Student: The target is the cobalamin biosynthesis protein CbiX from an unclassified Candidatus Omnitrophota bacterium.
Target sequence: MKHFLVVSHGSRSPKTKQEMTALVAKLKEKVRSGQVSYAFLEIESPSIPQAVDNSVKEGAAEIVLVLNFLNPGRHVDEDVPRIVQEAQKKYPKVSFRITQPVGQHSKIVDLFLDMM
Starting nanobody, with residues counted straight along the chain: QVQLVESGGGLVQAGGSLRLSCAVSGRGSRNFSKGWFRQAPGKEREFVAGISGFRIGTYVADSAKGRFTISRDNAKNSVYLQMDSLKPEDTALYYCAAAEFTYVNPPLRLEDVNYWGQGTQVTVSS

Modelled complex:
């Protein structure tokens, strides 16, 4: 079974989790198969390790981290991959994938144009 | 458009060395997992070596461990396969491959490759 974790940085504002809850709900309406949840790199819960543990408990065979970031950087290039490496050690039979940051997707230009 | 351009193949005697290069271009391709597969006549395409698009690491197939090294040049968005101590059984068409997702181990799986090069022939004589 495939689980999608929408990963965000996290913040001290409760609005961040509220926005992620709403986004995940809309994604669940459109995903044909698999589970969708969110995780935070810092500050807020669930953390990425906590979300991975929950996904495995729910029977995930593949976990896809969908990176809700605009740009590459230390978090994307180092922090998230390092956390996933540790998760792979803990769950050697689980397949882990990490996407590009959503800001690097080709449709991002169309999104900006729609807002201009 | 993502493009992969291989070079460096050729004919070499057993025990010799070759260095394959793959130049990768296209939007977002710097974060792709990249690597090499090979296909000998009558056999299925097999993984040789891969490098993660993130700073996770490199992986080399057991048949090439200790003899082949994969590396990259981020400035040129290129990946290289250094092949030492070549054997006749290494003779194959070598393909550069790229995938938009990165797996942790291995970083590149056949079923998830999005982009292939045309292939470069490596022939190792006895």
């Amino acid at each position: 079974m495939k689980h999608f974790l929408v990963v965000s940085h996290g913040s001290r504002s409760p609005k961040t989790k509220q926005e992620m809850t709403a986004l995940v709900a809309k994604l669940k309406e459109k995903v044909r198969s698999g589970q969708v949840s969110y995780a935070f790199l810092e500050i807020e819960s669930p953390s990425i390790p906590q979300a991975v543990d929950n996904s495995v408990k729910e029977g995930a065979a593949e976990i896809v981290l969908v990176l809700n970031f605009l740009n590459p950087g230390r978090h994307v290039d180092e922090d998230v991959p390092r956390i996933v490496q540790e998760a792979q050690k803990k769950y050697p039979k689980v397949s882990f994938r990490i996407t590009q940051p959503v800001g690097q997707h080709s449709k991002i230009v169309d999104l900006f144009l729609d807002m201009m | 458009q993502v493009q992969l351009v291989e070079s460096g193949g050729g004919l070499v005697q057993a025990g010799g060395s070759l260095r394959l290069s793959c130049a990768v271009s296209g939007r977002g391709s710097r974060n792709f997992s990249k690597g090499w597969f090979r296909q000998a006549p009558g056999k299925e395409r097999e993984f040789v070596a891969g490098i993660s698009g993130f700073r996770i690491g490199t992986y080399v197939a057991d048949s090439a461990k200790g003899r082949f090294t994969i590396s990259r040049d981020n400035a040129k968005n290129s990946v290289y396969l250094q092949m030492d101590s070549l054997k006749p059984e290494d003779t194959a068409l070598y393909y550069c491959a790229a995938a938009e997702f990165t797996y942790v181990n291995p970083p590149l799986r056949l079923e998830d490759v999005n982009y292939w090069g045309q292939g470069t022939q490596v022939t190792v004589s006895s």
Every structure and every effect on binding discussed here is computed, not measured, so experiments could tell a different story. The first candidate carries F101M, in CDR3. What does that mutation do?

Tutor: It is predicted to boost binding, so M101 joins the working design. In the starting nanobody, F101 lies against R97 and T99 of the target, at the end of a strand and the loop after it. M101 keeps the contact with R97 but gives up T99. Nearby, the binder's T102 gains a side-chain H-bond to the backbone of the target's I98. Perhaps the slimmer, unbranched methionine lets the loop settle more closely, though some CDR1 and CDR2 contacts are lost.

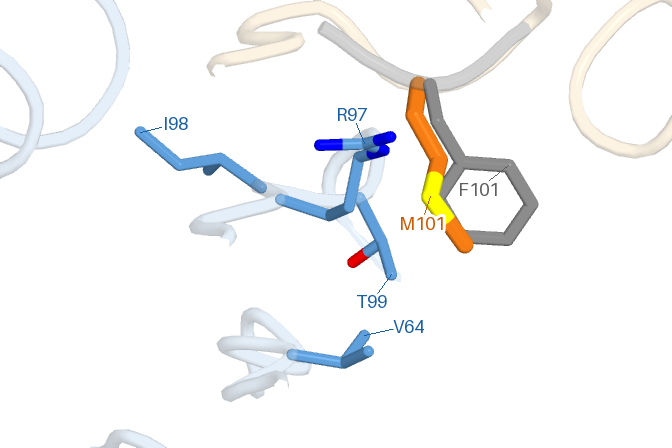
F101M, with the old side chain in gray, the new one in orange and target residues V64, R97, I98 and T99 in blue. Only one of the repeated predictions is pictured each time, with dashes for its possible hydrogen bonds; a bond that most other predictions lack is treated as absent in the text.

Student: The next candidate moves to CDR2 with F54S. F54 is a large aromatic, so what happens when a small polar residue replaces it?

Tutor: Very little: the mutation is predicted to be harmless, ranking about level with the working design, which stays unchanged. F54 touches D77 and P81 on a target helix, and S54 still reaches P81. Since most of the aromatic ring can go at almost no predicted cost, F54 was probably not contributing much here.

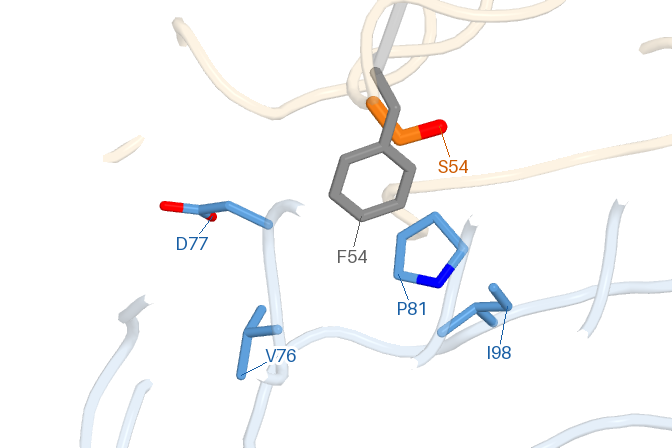
F54S beside target residues V76, D77, P81 and I98.

Student: Now a double candidate, F54I/Y103G. Position 54 changes to a smaller greasy residue, and CDR3 loses a tyrosine side chain altogether. How does the pair fare?

Tutor: It ranks higher, and both mutations are carried forward. I54 touches the target's P81 and I98. Y103 had packed on V84, F96 and I98, and G103 gives all of that up while keeping its backbone-to-backbone H-bond with I98. One plausible reading is that removing the bulky tyrosine relieves crowding between CDR3 and the target. The two mutations arrive together, however, so the gain can't be assigned to either one.

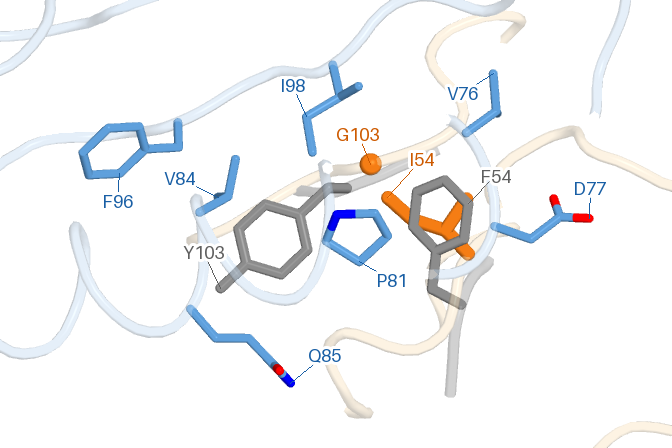
F54I and Y103G near target residues V76, D77, P81, V84, Q85, F96 and I98.

Student: What about I56H/N105R? I56 in CDR2 packs on the target's P81 and Q85, while N105 in CDR3 contacts Q88 and shares backbone H-bonds with F96 and R97.

Tutor: This pair is predicted to be very harmful, and the working design keeps I56 and N105. The model can't place either new side chain reliably, so there are no new contacts to reason from. What is at stake is clearer: a greasy contact at 56 and a well-bonded stretch of CDR3 at 105. Arginine also brings a positive charge close to the target's own R97, which may be part of the trouble.

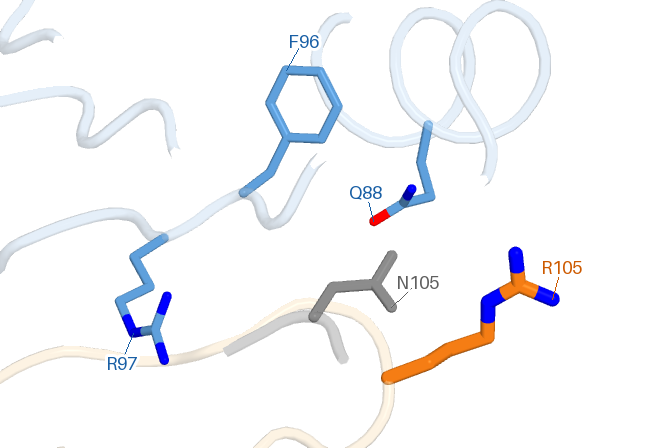
N105R near target residues Q88, F96 and R97.

Student: The next candidate has three mutations: N31R and F32H in CDR1, and T102V in CDR3. Which way does it go?

Tutor: It is a predicted gain, and all three are kept. N31 and F32 both rested on the target's Q100. R31 turns instead to P72 and forms a salt bridge with D77, while H32 only grazes Q100. V102 keeps T102's backbone pairing with I98 and its contacts with I98 and Q100, and adds T99. The new pairing of opposite charges at D77 is a likely contributor, but nothing here separates the three.

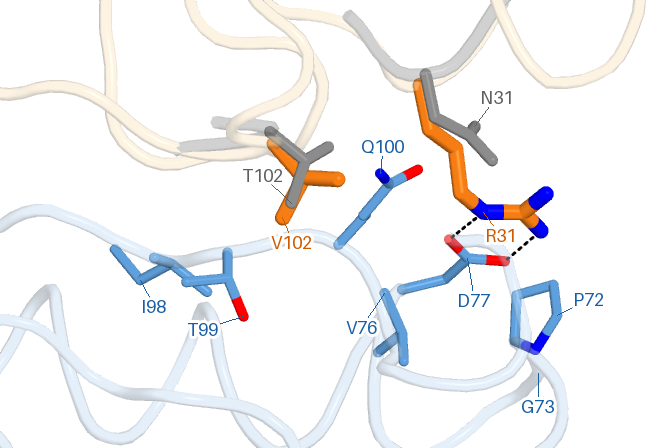
N31R and T102V near target residues P72, G73, V76, D77, I98, T99 and Q100.

Student: Then H32Y/R109G. R109, late in CDR3, has a salt bridge with the target's E62 but also sits near two positive residues, K2 and R97. Does glycine help by removing that clash?

Tutor: No, the pair ranks lower, and H32 and R109 stay. Y32 grazes Q100 just as H32 did, so its contacts explain little. G109 loses the salt bridge with E62 and barely meets R97. The likelier inference is that R109's attraction to E62 outweighs its repulsion from K2 and R97, although the candidate doesn't test that mutation alone.

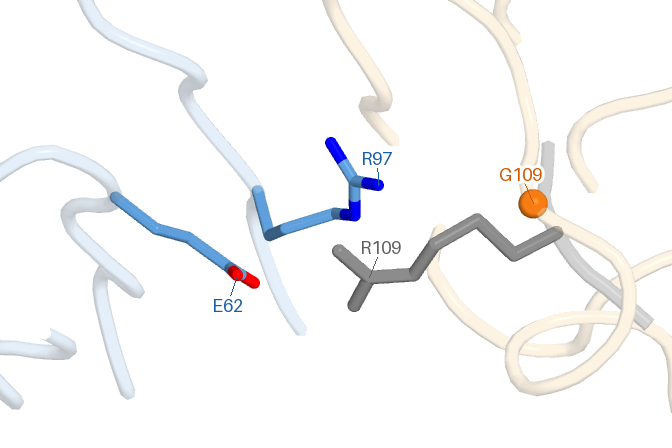
R109G near target residues E62 and R97.

Student: A99D is a single mutation at the start of CDR3. A99 has no steady contact with the target, and R97 is close by. Does an acid pay off there?

Tutor: It is predicted to diminish binding, so A99 stays. That is instructive, because D99 does form a salt bridge with R97. But the binder's D112 already pairs with that arginine, so a second acid may add little. Meanwhile I54 loses V76, and V102 loses its packing on I98. A new salt bridge doesn't guarantee a better interface.

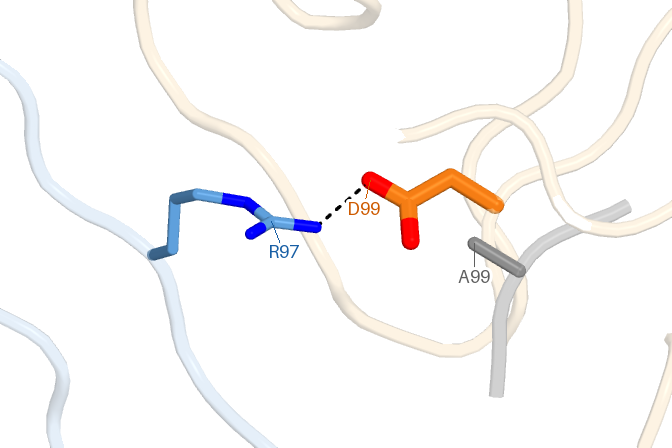
A99D near target residue R97.

Student: How about V102F, which puts an aromatic ring where V102 packs on the target's I98, T99 and Q100?

Tutor: It is predicted to be harmful, and V102 is retained. F102 keeps its backbone pairing with I98 and still touches I98 and Q100, but it loses T99. Its neighbor G103 also loses its backbone H-bond with I98, and I54 comes away from V76. Phenylalanine is probably too large for this spot.

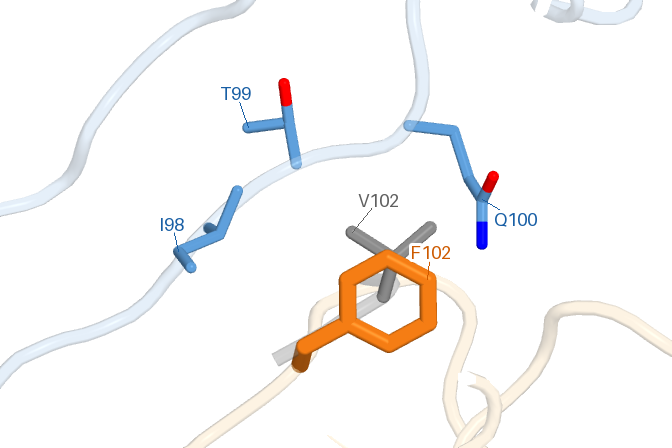
V102F near target residues I98, T99 and Q100.

Student: N105 comes up again, this time alone, as N105T. It packs on the target's Q88 and pairs backbone to backbone with F96. What does threonine change?

Tutor: Here the predictions show a gain, and T105 enters the working design. It keeps both of those interactions, then adds packing on F96 and a side-chain H-bond to F96's backbone. Threonine is small and carries both a hydroxyl and a methyl group, which probably suits a position needing polar and greasy contact at once. As a single mutation, it earns the credit itself.

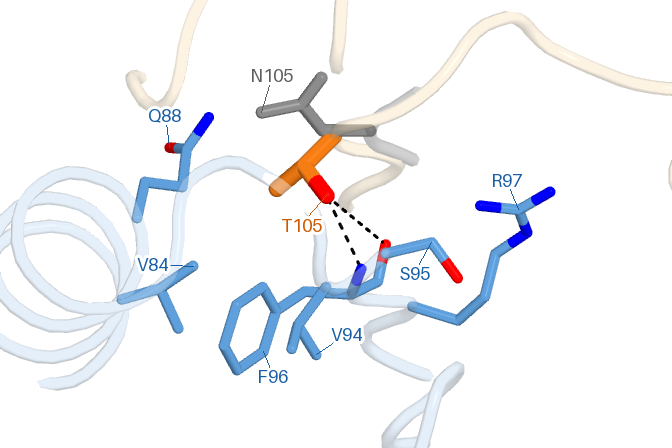
N105T near target residues V84, Q88, V94, S95, F96 and R97.

Student: With T105 in place, V102F is tried again. Does the new neighbor change the verdict?

Tutor: It doesn't: the candidate ranks lower again, and V102 stays. This time F102 reaches more of the target, touching V76, T99, Q100 and P101, yet it gives up packing on I98, and I54 again loses V76. The same inference about size holds in both backgrounds, and the count of neighbors touched is a poor guide to the result.

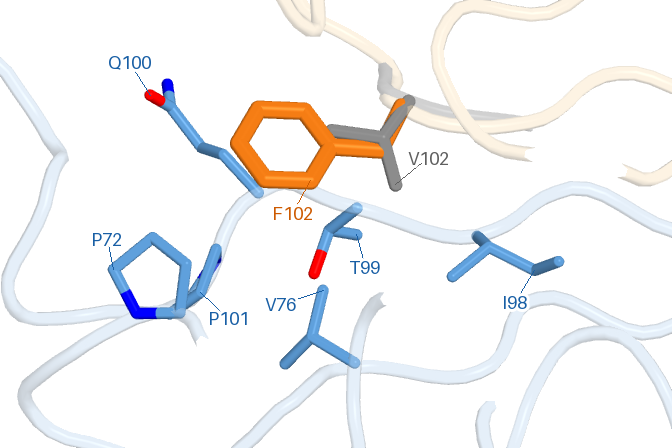
V102F near target residues P72, V76, I98, T99, Q100 and P101.

Student: Suppose V102F is combined with G57S. G57 is a CDR2 residue with no steady target contact. What then?

Tutor: The combination is a large predicted loss, and neither mutation is kept. F102 makes the same contacts as before, and I54 is once more parted from V76. S57 only grazes the target's Q85. V102F is already unfavorable alone, so it probably accounts for some of the drop; the contacts don't show why the pair falls so much further.

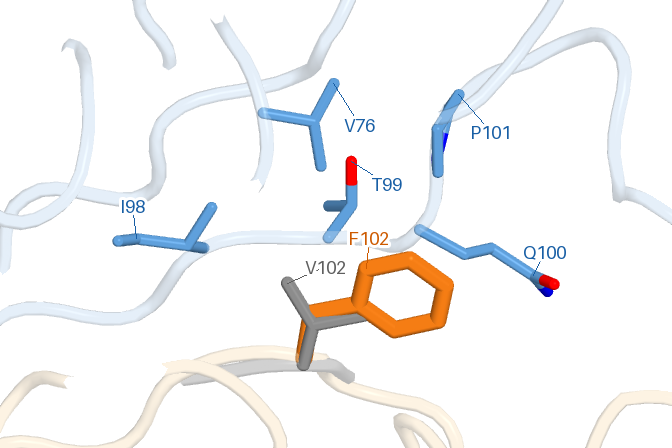
V102F near target residues V76, I98, T99, Q100 and P101.

Student: The next candidate is A99D/D112E. D112, near the end of CDR3, has a salt bridge with the target's R97, and glutamate keeps its charge with a longer side chain.

Tutor: Binding is predicted to diminish sharply, and A99 and D112 remain. E112 preserves the salt bridge with R97 but comes near E62, another negative residue. D99 makes no steady contact this time. A99D was already unfavorable alone, so it may carry part of the blame, but these contacts don't account for the size of the fall.

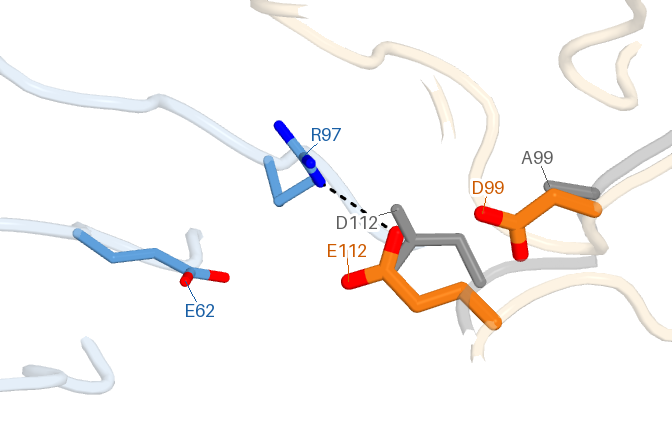
A99D and D112E near target residues E62 and R97.

Student: D112E then returns with a different partner, P106L. P106 packs on the target's S95. Is this pair any different?

Tutor: It is: the candidate ranks higher, and both L106 and E112 are carried forward. L106 packs on S95 much as the proline did. E112 keeps its salt bridge with R97 and now packs on it too, despite lying near E62. The longer acidic side chain may explain the extra contact, but the pair doesn't reveal which mutation helps. It does show that E112 can be tolerated.

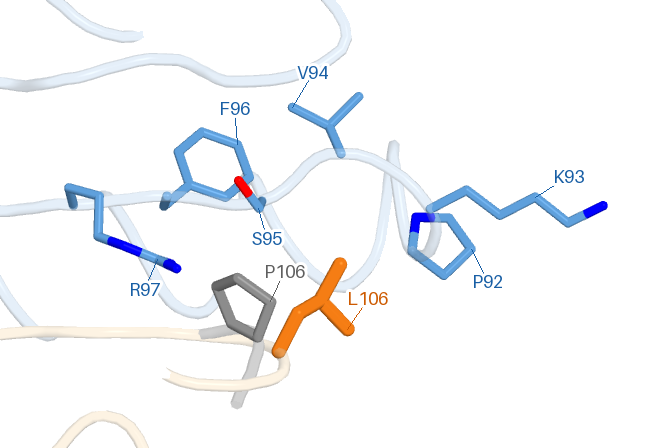
P106L near target residues P92, K93, V94, S95, F96 and R97.

Student: Back to CDR1 and CDR2 with R31F/I54T. R31 packs on P72 and pairs with D77, and I54 packs on V76 and P81.

Tutor: The predicted effect is very harmful, so R31 and I54 stay. F31 only brushes D77 and has no charge to offer it, while T54 keeps P81 but loses V76. Losing the charge pair is a reasonable suspect, with the weaker greasy contact at 54 perhaps adding to it. The candidate doesn't divide the blame.

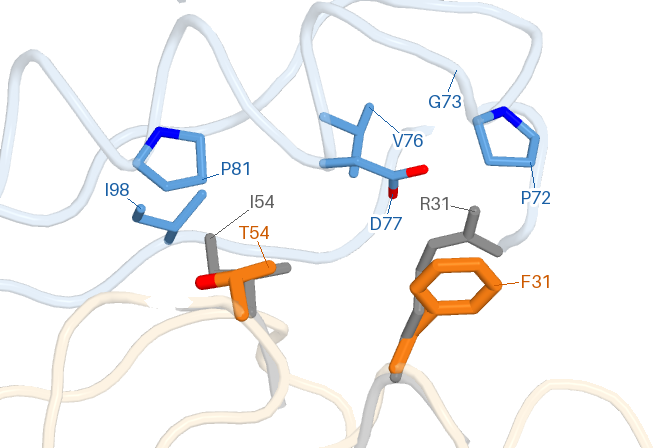
R31F and I54T near target residues P72, G73, V76, D77, P81 and I98.

Student: What does P107R do? P107's listed interaction is a backbone H-bond to the target's R97.

Tutor: It ranks far lower, and P107 stays. The model can't place R107 with confidence, so the contacts give no firm explanation. A second positive charge near R97 could plausibly be unwelcome. Being a single mutation, it at least ties the loss to this position.

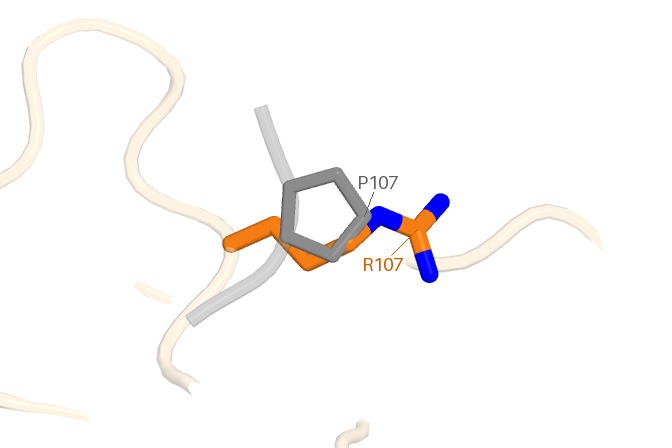
P107R, with no target residue close enough to be drawn.

Student: And R31M/G103W? M31 is uncharged, and W103 puts a very large side chain where glycine has only its backbone H-bond with I98.

Tutor: That is another steep predicted loss, and the working design is unchanged. M31 barely meets D77, so the salt bridge and the contact with P72 both go. W103 retains the backbone H-bond and packs on P81, V84 and I98, but I56 loses V84. The missing charge pair is again a fair suspect, and the added bulk at 103 may be another; the two can't be separated.

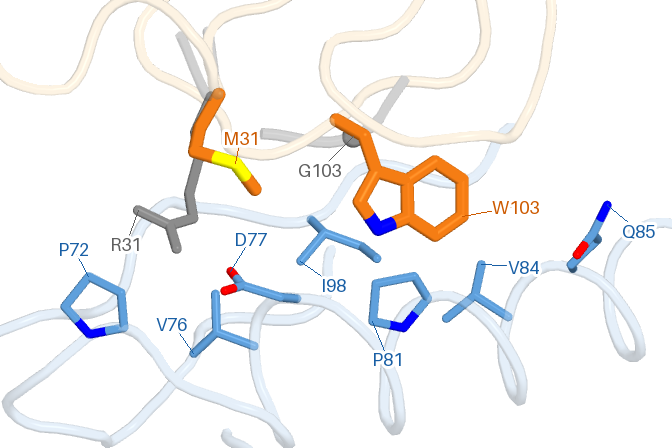
R31M and G103W near target residues P72, V76, D77, P81, V84, Q85 and I98.

Student: So which design comes out on top, and what does this target want from a binder?

Tutor: The best is the working design as it has stood since P106L/D112E, and it ranks far higher than the starting nanobody.
Final design: QVQLVESGGGLVQAGGSLRLSCAVSGRGSRRHSKGWFRQAPGKEREFVAGISGIRIGTYVADSAKGRFTISRDNAKNSVYLQMDSLKPEDTALYYCAAAEMVGVTLPLRLEEVNYWGQGTQVTVSS

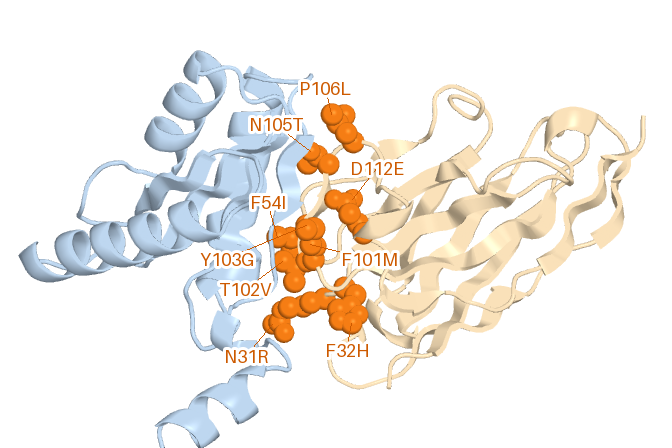
The whole final complex, with the target in pale blue, the binder in pale orange and the side chains that differ from the start as orange spheres.

Tutor: The predictions favor a CDR3 that runs along the target's strand from S95 to I98, held largely by backbone H-bonds. The side chains there should be modest. M101 beats phenylalanine and T105 beats asparagine, each as a single mutation. V102 is preferred to phenylalanine in two backgrounds, and P107 should not become arginine. Glycine at 103 looks suitable, but it was only ever changed alongside other positions.

Charge matters around the edges. R31 facing D77, R109 facing E62 and an acid at 112 facing R97 all look worth keeping, though the evidence for each comes from combined mutations. An extra acid at 99 is best avoided, even when it reaches R97. On the helix side, greasy residues at 54 and 56 suit the surface around V76, P81 and V84. That advice is softer, since F54S alone changed almost nothing and I56 was replaced only together with N105. Above all, the predictions favor fit over bulk: a larger side chain can touch more of this target and still rank lower.